# Designing a nanobody against SinR

The target is the HTH-type transcriptional regulator SinR from Brevundimonas: MSNEPTPADLFTAAVGDRVREWREAVNQSRAELAGSAGISVGYLGKIERGKAAATITTIQAIAVALGASVSELLDVEGEGLGLAAKTASKPSDA

The starting nanobody, numbered sequentially along the chain: QVQLQESGGGLVQAGGSLRLSCAASGNTFSSRIMGWYRQAPGKEREFVAAISSLGTTNYADSVKGRFTISRDNAKNTVYLQMNSLKPEDTAVYYCASFPRRYWGQGTQVTVSS

In silico complex, binder last:
Amino acid sequence: MSNEPTPADLFTAAVGDRVREWREAVNQSRAELAGSAGISVGYLGKIERGKAAATITTIQAIAVALGASVSELLDVEGEGLGLAAKTASKPSDA
Amino acid sequence: QVQLQESGGGLVQAGGSLRLSCAASGNTFSSRIMGWYRQAPGKEREFVAAISSLGTTNYADSVKGRFTISRDNAKNTVYLQMNSLKPEDTAVYYCASFPRRYWGQGTQVTVSS
């Protein structure tokens, strides 16, 4: 099978990018966020890199620690991921 | 795209106050995190304050108790009320919008002793 990312892989990566972006936006270190969210620094690192699919309760804990809502962390589908087009052939970006 | 326009900077004496404003383009403002950063000469840009769409605020330790961030979603505007200003607050202050970080052009704040 090819190494192409699945829609779930793309979503996981986008959420991870969003978590990192928000952490940096509010000037928190990875250690600070992980401590506040009650998870290990290593696990948070995997989440941010798209290497772990966080549970819903983990996302909620991260949102609380960032002072953000869950909806703000998960709002990646309306921001240009192209997920609506995934039911057809995937076009490449030029 | 989001466009940001800061205003309200200027020269002020130590101990004084200033209020910065940042007007944002578009009708998605209410769902965005808005923030303020600053950059002093010869230093890296640093975080000052942020406010979420739910009104949750976060501040750098150096400004807590002196600065207040607020937002007015009807006017697509975020504010930074700066009180008890010190010479070390001198910097170009930038408005920022998240996600997909966008920056304004900055407004100069100069605090004289």

Every structure and binding outcome here is a computational prediction, not a measurement.

## The CDR loops and the target's helical face

Round 1 makes T57V in CDR2 and F98T in CDR3. T57 has no stable contact, while F98 rests on target A25. The variant is predicted to bind worse than the running best, the starting design. It cannot be placed reliably, perhaps because threonine covers less of A25 than a ring does.

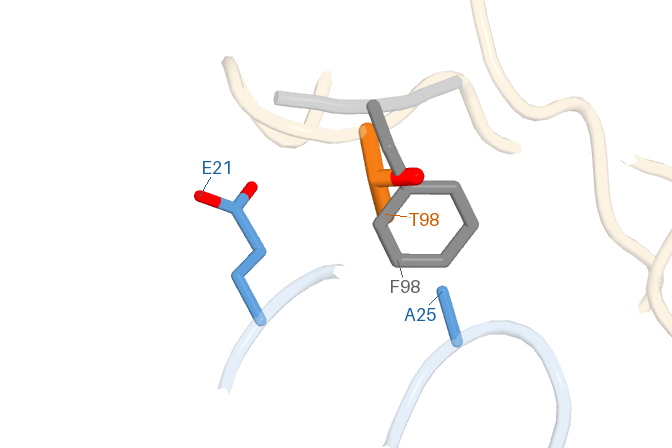
F98T near target E21 and A25, with old side chains gray, new ones orange and target residues blue. These views use one predicted model apiece and draw its polar contacts as dashes; a bond that most other predictions lack is treated as absent in the text.

Round 2 tries A50Y, L54F and P99K. A50 grazes target A25 and V26, L54 grazes target S69 and E72, and P99 lies against target E21. The variant loses on predicted affinity. Its placement is uncertain, so the cause could be added bulk or a loop loosened by losing proline.

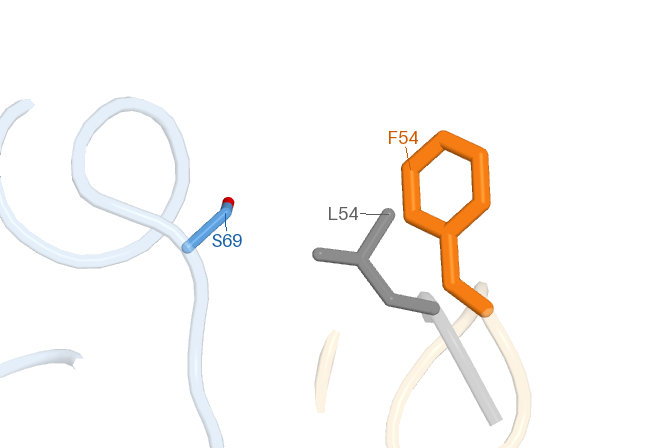
L54F near target S69, overlaid on the earlier pose.

Round 3 combines L54R, T56S and T57V. L54 skims target S69 and E72, T56 skims target G67, and T57 has no lasting partner. The computed verdict is neutral, so the starting design stays. R54 settles against target E72, while positions 56 and 57 behave as before. Since V57 is tolerated here, F98T becomes the likelier culprit in round 1.

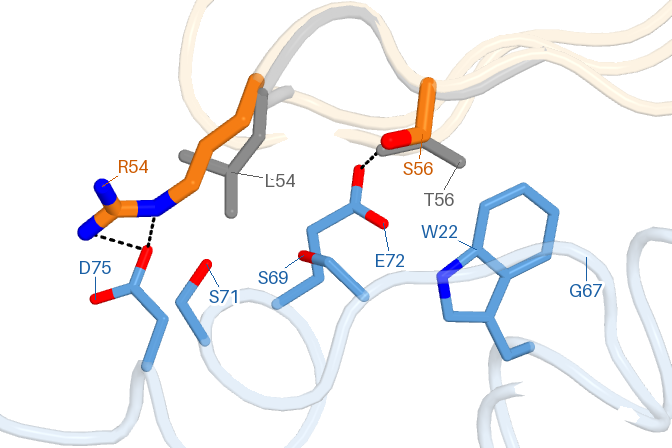
L54R and T56S near target G67, S69 and E72, with the old binder overlaid on the new pose.

Round 4 pairs T56I with R100L, replacing light contacts with target G67 and E21, respectively. The model makes this a worse binder than the running best. No dependable pose emerges, though removing a positive charge near acidic E21 may contribute.

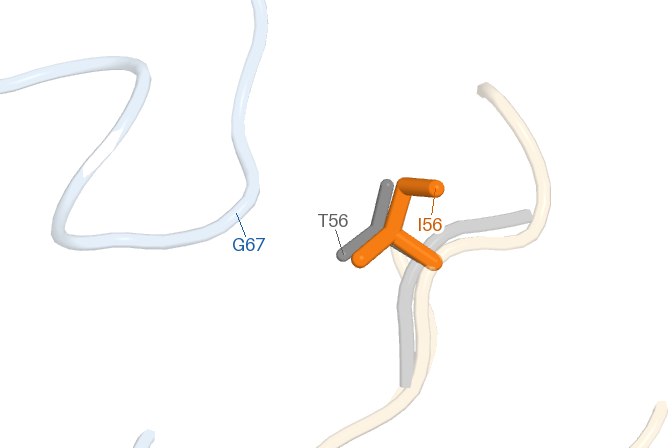
T56I near target G67, overlaid on the earlier pose.

Round 5 brings I33R in CDR1, with F98D and R101Q. I33 sits on target W22, F98 on target A25, and R101 has no regular contact. Predicted affinity falls. The pose is unresolved, plausibly because charged groups replace hydrophobic ones over a nonpolar patch.

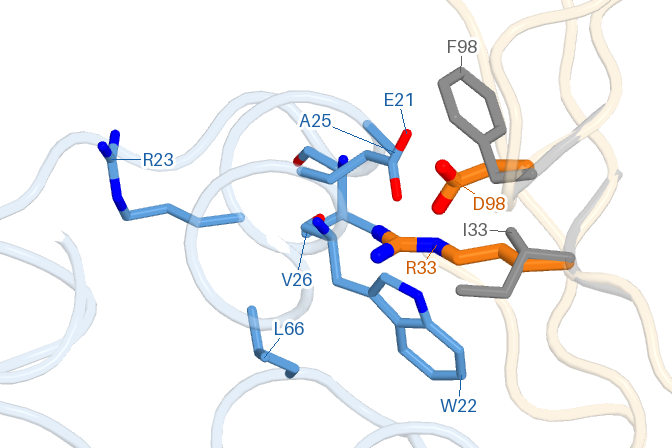
I33R and F98D near target E21, W22 and A25, overlaid on the earlier pose.

Round 6 tests S31G, L54R and N58R. S31 has no persistent contact, L54 brushes target S69 and E72, and N58 leans on target V26. The predicted verdict is neutral, and nothing is kept. R54 meets target E72 and hydrogen-bonds to S71, R58 spans target V26 and Q28, and binder R101 forms a salt bridge with target E24. Binder Y37 loses its hydrogen bond to the E24 backbone, which may offset these gains.

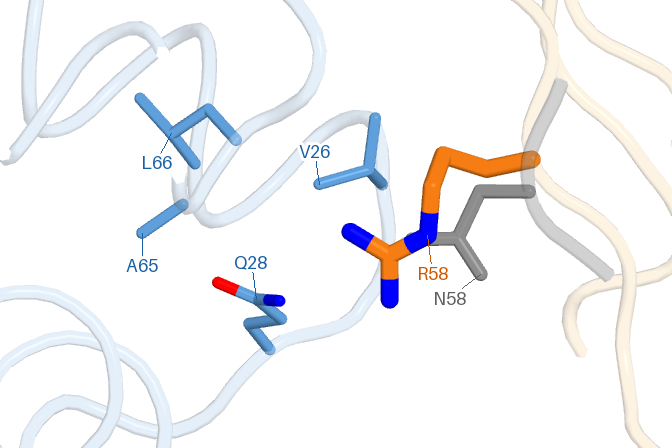
N58R near target V26 and Q28.

Round 7 makes T56G, N58R and R100K. The old residues graze target G67, rest on V26 and graze E21, respectively. The variant is expected to bind worse than the running best. It has no trustworthy pose, and R58 was tolerated in round 6, so suspicion leans toward the other substitutions.

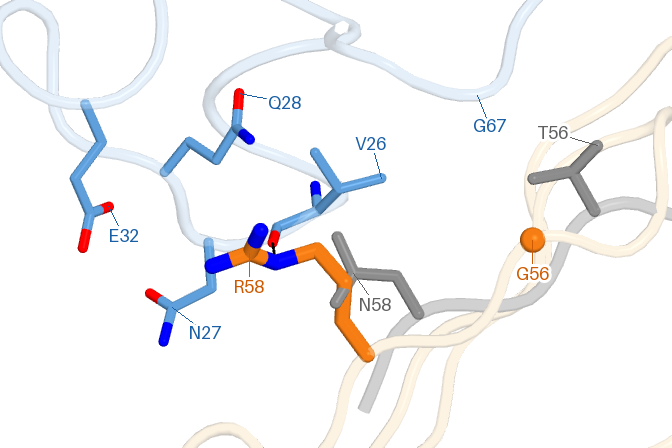
N58R and T56G near target V26, Q28 and G67.

Round 8 tries S53G and F98Y, where S53 brushes target E72 and F98 covers target A25. The variant ties on predicted affinity and is set aside. G53 makes no stable contact, but Y98 still covers A25, suggesting that either aromatic ring can do this job.

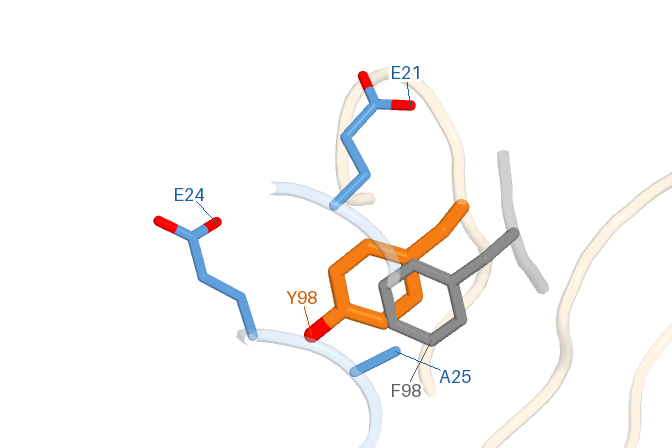
F98Y near target E21, E24 and A25.

Round 9 pairs I33L with P99H, changing the residues against target W22 and E21. The computed verdict is unfavorable, with no reliable placement. Round 2 also replaced P99, so proline may help hold CDR3 in shape, though neither round isolates it.

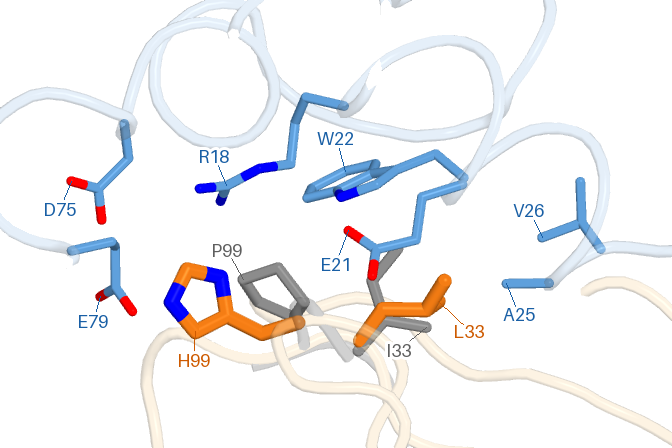
P99H and I33L near target E21 and W22, overlaid on the earlier pose.

## CDR2 and the surface around target W22 and E72

Round 10 combines S52G and T56S. S52 only skims target E72, and T56 only skims target G67. The variant is predicted to bind far better and becomes the running best.

S56 now nestles against target W22, A68 and E72, hydrogen-bonding to the S69 backbone and, through its own backbone, to E72. G52 lightly touches W22 and E72. Binder I33 and S53 reach target R18, and L54 meets target S71. T56S brought no such gain in round 3, so removing the side chain at 52 probably lets the loop settle closer, perhaps helped by the smaller serine.

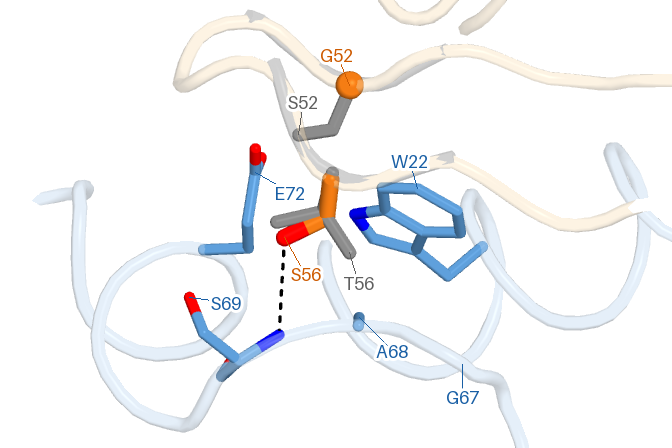
T56S and S52G near target W22, A68, S69 and E72, with the old binder overlaid on the new pose.

Round 11 makes I33Y and S56L. I33 now contacts target R18, E21, W22 and A25, while S56 fills its niche by W22 and E72. The variant loses heavily on predicted affinity. It cannot be placed with confidence. Both replacements are larger and may crowd the site, and leucine lacks serine's hydroxyl.

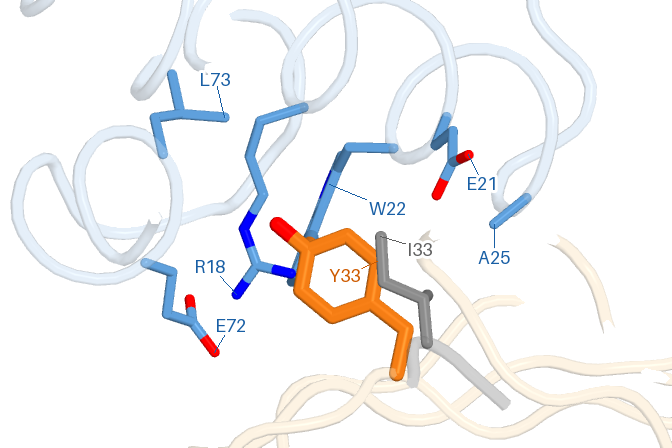
I33Y near target R18, E21, W22 and A25.

Round 12 tests G52A, S53L and G55N. G52 grazes target W22 and E72, S53 hydrogen-bonds to target R18, and the backbones of S53 and G55 bond to E72. The modelled verdict is strongly unfavorable. L53 keeps its backbone bond but loses R18, and N55 only brushes E72. Binder A52 and A50 now press on W22 while S56 leaves it, and I33 leaves R18. Even a methyl group at 52 may prop the loop away, although the lost hydrogen bonds could matter as much.

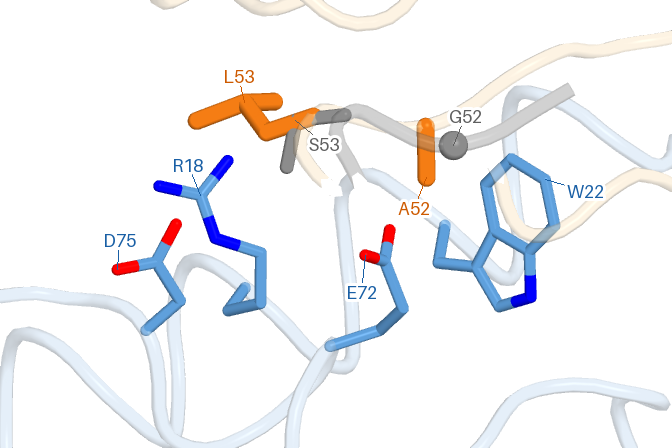
S53L and G52A near target R18, W22 and E72.

Round 13 brings L54N, T57N and N58R. L54 lies on target S71 and E72, with a backbone bond to E72. T57 skims target G67, and N58 touches target V26 and bonds to the L66 backbone. The prediction is a far worse binder than the running best. N54 keeps E72 but leaves S71, and N57 still skims G67. R58 adds a bond to the target A65 backbone, and S56 adds one to target S69. However, binder G55 and S56 lose their backbone bonds to E72, which appear to be worth more.

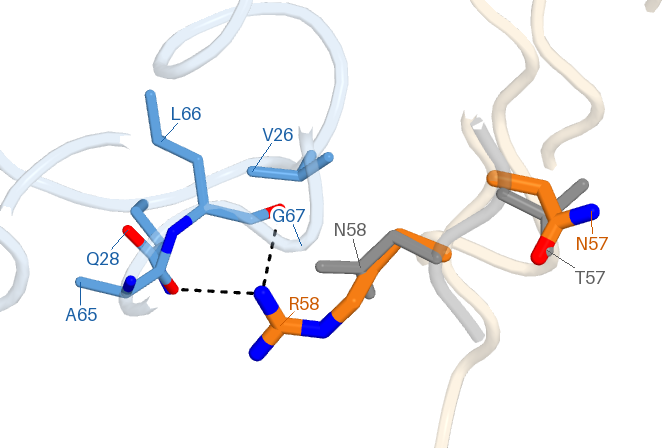
N58R and T57N near target V26, A65, L66 and G67.

Round 14 tries S31G, S56T and F98N. The S31 backbone bonds to target R18, S56 sits by target W22 and E72, and F98 covers target E24 and A25. Predicted affinity drops sharply, and the pose is uncertain. Threonine may crowd the niche, but losing the ring at 98 could also explain it.

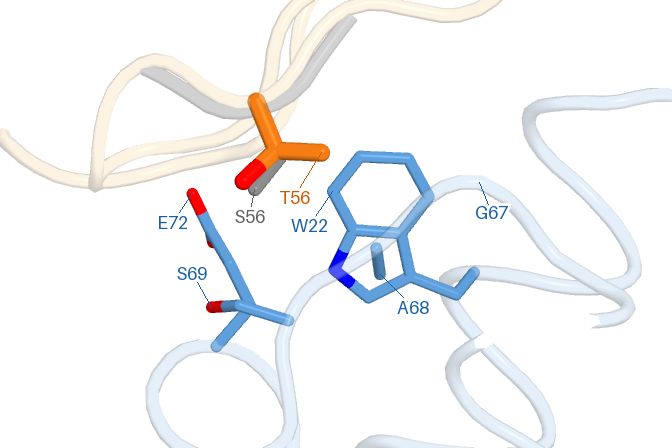
S56T near target W22, S69 and E72, overlaid on the earlier pose.

## Target E21, A25 and the neighboring CDR2 contacts

Round 15 combines I33L, S53R and F98Y. I33 touches target R18, E21, W22 and A25, S53 bonds to target R18 and E72, and F98 covers target E24 and A25. The computed verdict is favorable, making this the running best.

R53 forms a salt bridge with E21 and keeps the backbone bond to E72, although it lies against the like-charged R18. L33 gives up R18, Y98 extends to E21, and binder S56 gains hydrogen bonds to target S69 and E72. Binder Y37 trades target N27 and its E24 backbone bond for closer contact with A25. The salt bridge is a plausible contributor, but no substitution is isolated. Since I33L was part of a loss in round 9, it may depend on its surroundings.

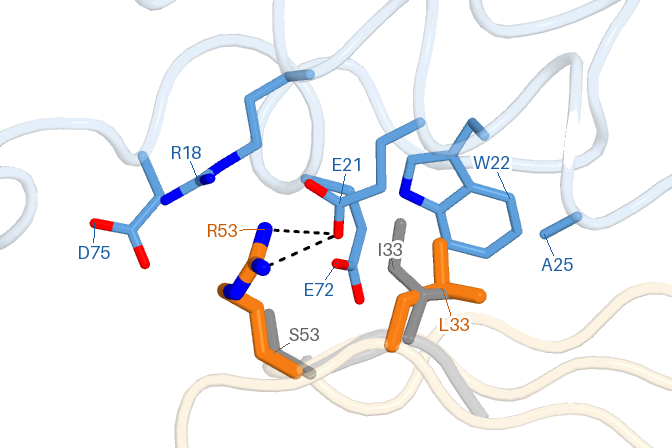
I33L and S53R near target R18, E21 and W22.

Round 16 makes G52E and R101E. G52 grazes target W22 and E72, and R101 grazes target E24. The variant is predicted to bind far worse than the running best. No credible pose results, probably because each glutamate faces a target glutamate and position 52 has little room.

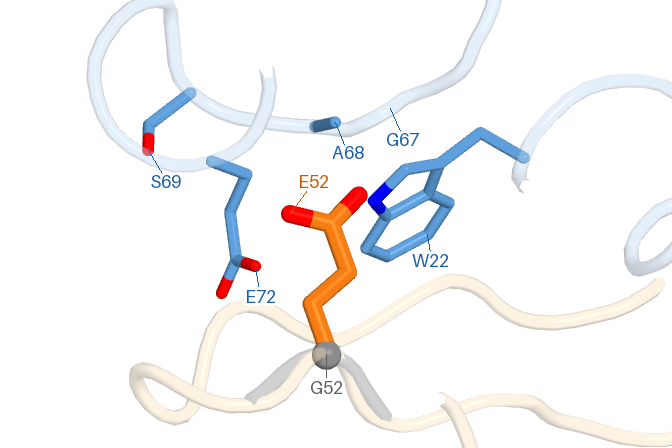
G52E near target W22 and E72, overlaid on the earlier pose.

Round 17 pairs L33K with Y98Q. Both old residues contact target E21 and A25, with L33 also on W22 and Y98 on E24. The variant loses by a wide margin on predicted affinity. Its placement is unreliable. As in round 5, polar replacements seem poor cover for W22 and A25.

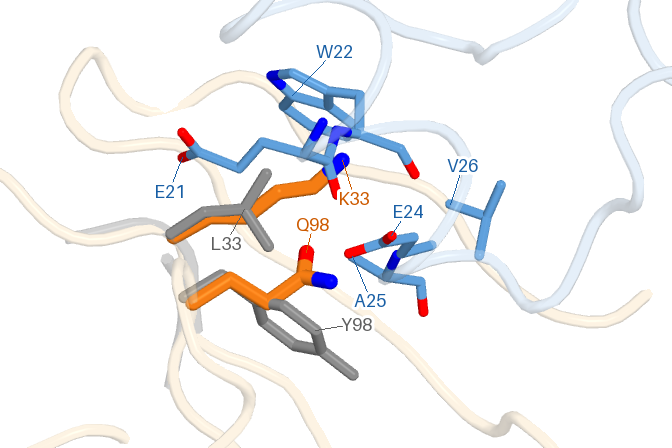
Y98Q and L33K near target E21, W22 and A25, overlaid on the earlier pose.

Round 18 tests L33I and S56G. L33 lies across target E21, W22 and A25, while S56 touches target W22 and A68 and bonds to S69 and E72. The modelled verdict is unfavorable. G56 retains only the backbone bond to E72, and I33 loses A25. Binder Y37 shifts from A25 to target N27, and Y98 leaves E21. The emptied serine niche likely contributes, suggesting that smallness alone is not enough at 56.

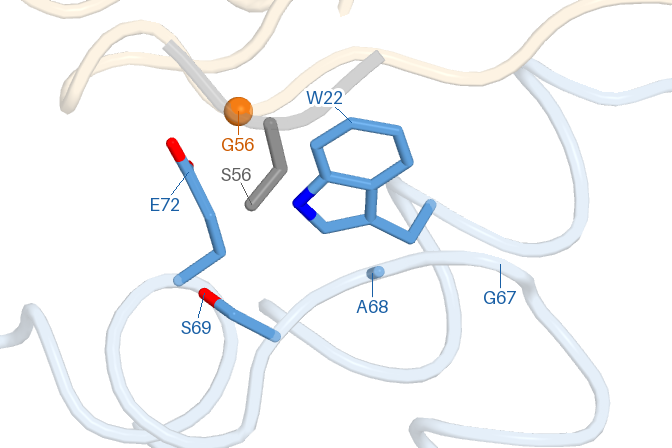
S56G near target W22, A68, S69 and E72.

Round 19 tries R53F, N58I and Y98M. R53 bridges to target E21 beside R18, N58 touches target V26 and bonds to the L66 backbone, and Y98 covers target E21, E24 and A25. The variant is expected to bind far worse than the running best. F53 keeps only its backbone bond to target E72, and M98 loses E24. I58 spreads over target W22, V26, L66 and G67 without a hydrogen bond, while binder S56 loses W22 and a bond to E72. Binder F29 reaches target G78 and binder R32 forms a salt bridge with target D75, but these gains apparently cannot repay the losses.

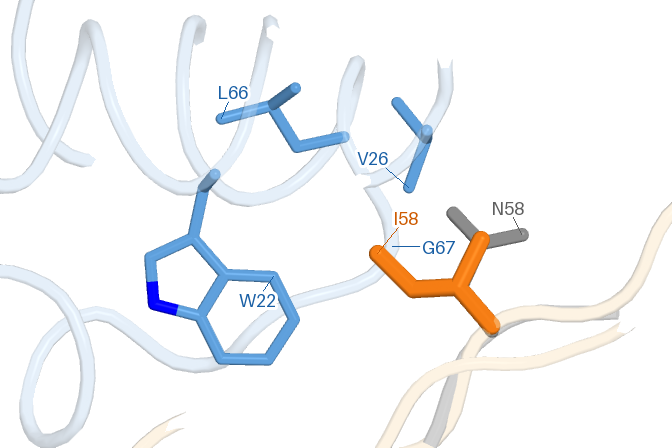
N58I near target W22, V26, L66 and G67.

## What this target wants

The best design overall comes from round 15. It carries I33L, S52G, S53R, T56S and F98Y, has a confidently modelled interface, and is predicted to bind far better than the start: QVQLQESGGGLVQAGGSLRLSCAASGNTFSSRLMGWYRQAPGKEREFVAAIGRLGSTNYADSVKGRFTISRDNAKNTVYLQMNSLKPEDTAVYYCASYPRRYWGQGTQVTVSS

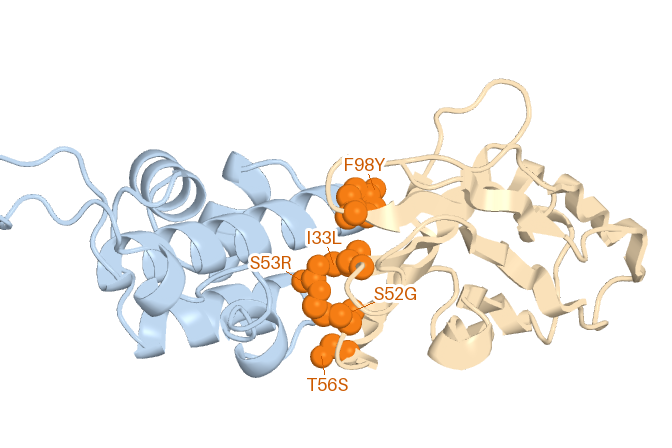
The final complex, with the target pale blue, the binder pale orange and changed side chains as orange spheres.

The predictions favor a compact CDR2 whose backbone, from 53 through 56, hydrogen-bonds to target E72. That goes with glycine at 52 and 55, and serine at 56 to fit beside target W22 and bond to S69 and E72. Binder R53 pairs with target E21, L54 rests on target S71, E72 and D75, and N58 bonds to the target L66 backbone.

Over target W22, A25 and V26, the models favor a medium aliphatic residue at 33 and an aromatic ring at 98, supported by the framework residues Y37 and F47, which were never varied.

They disfavor designs with bulk at 52 or 56, charged or nonaromatic polar residues at 33 or 98, replacements for P99, or acidic residues facing the target's glutamates. Because these substitutions were always tested alongside others, each preference remains an inference.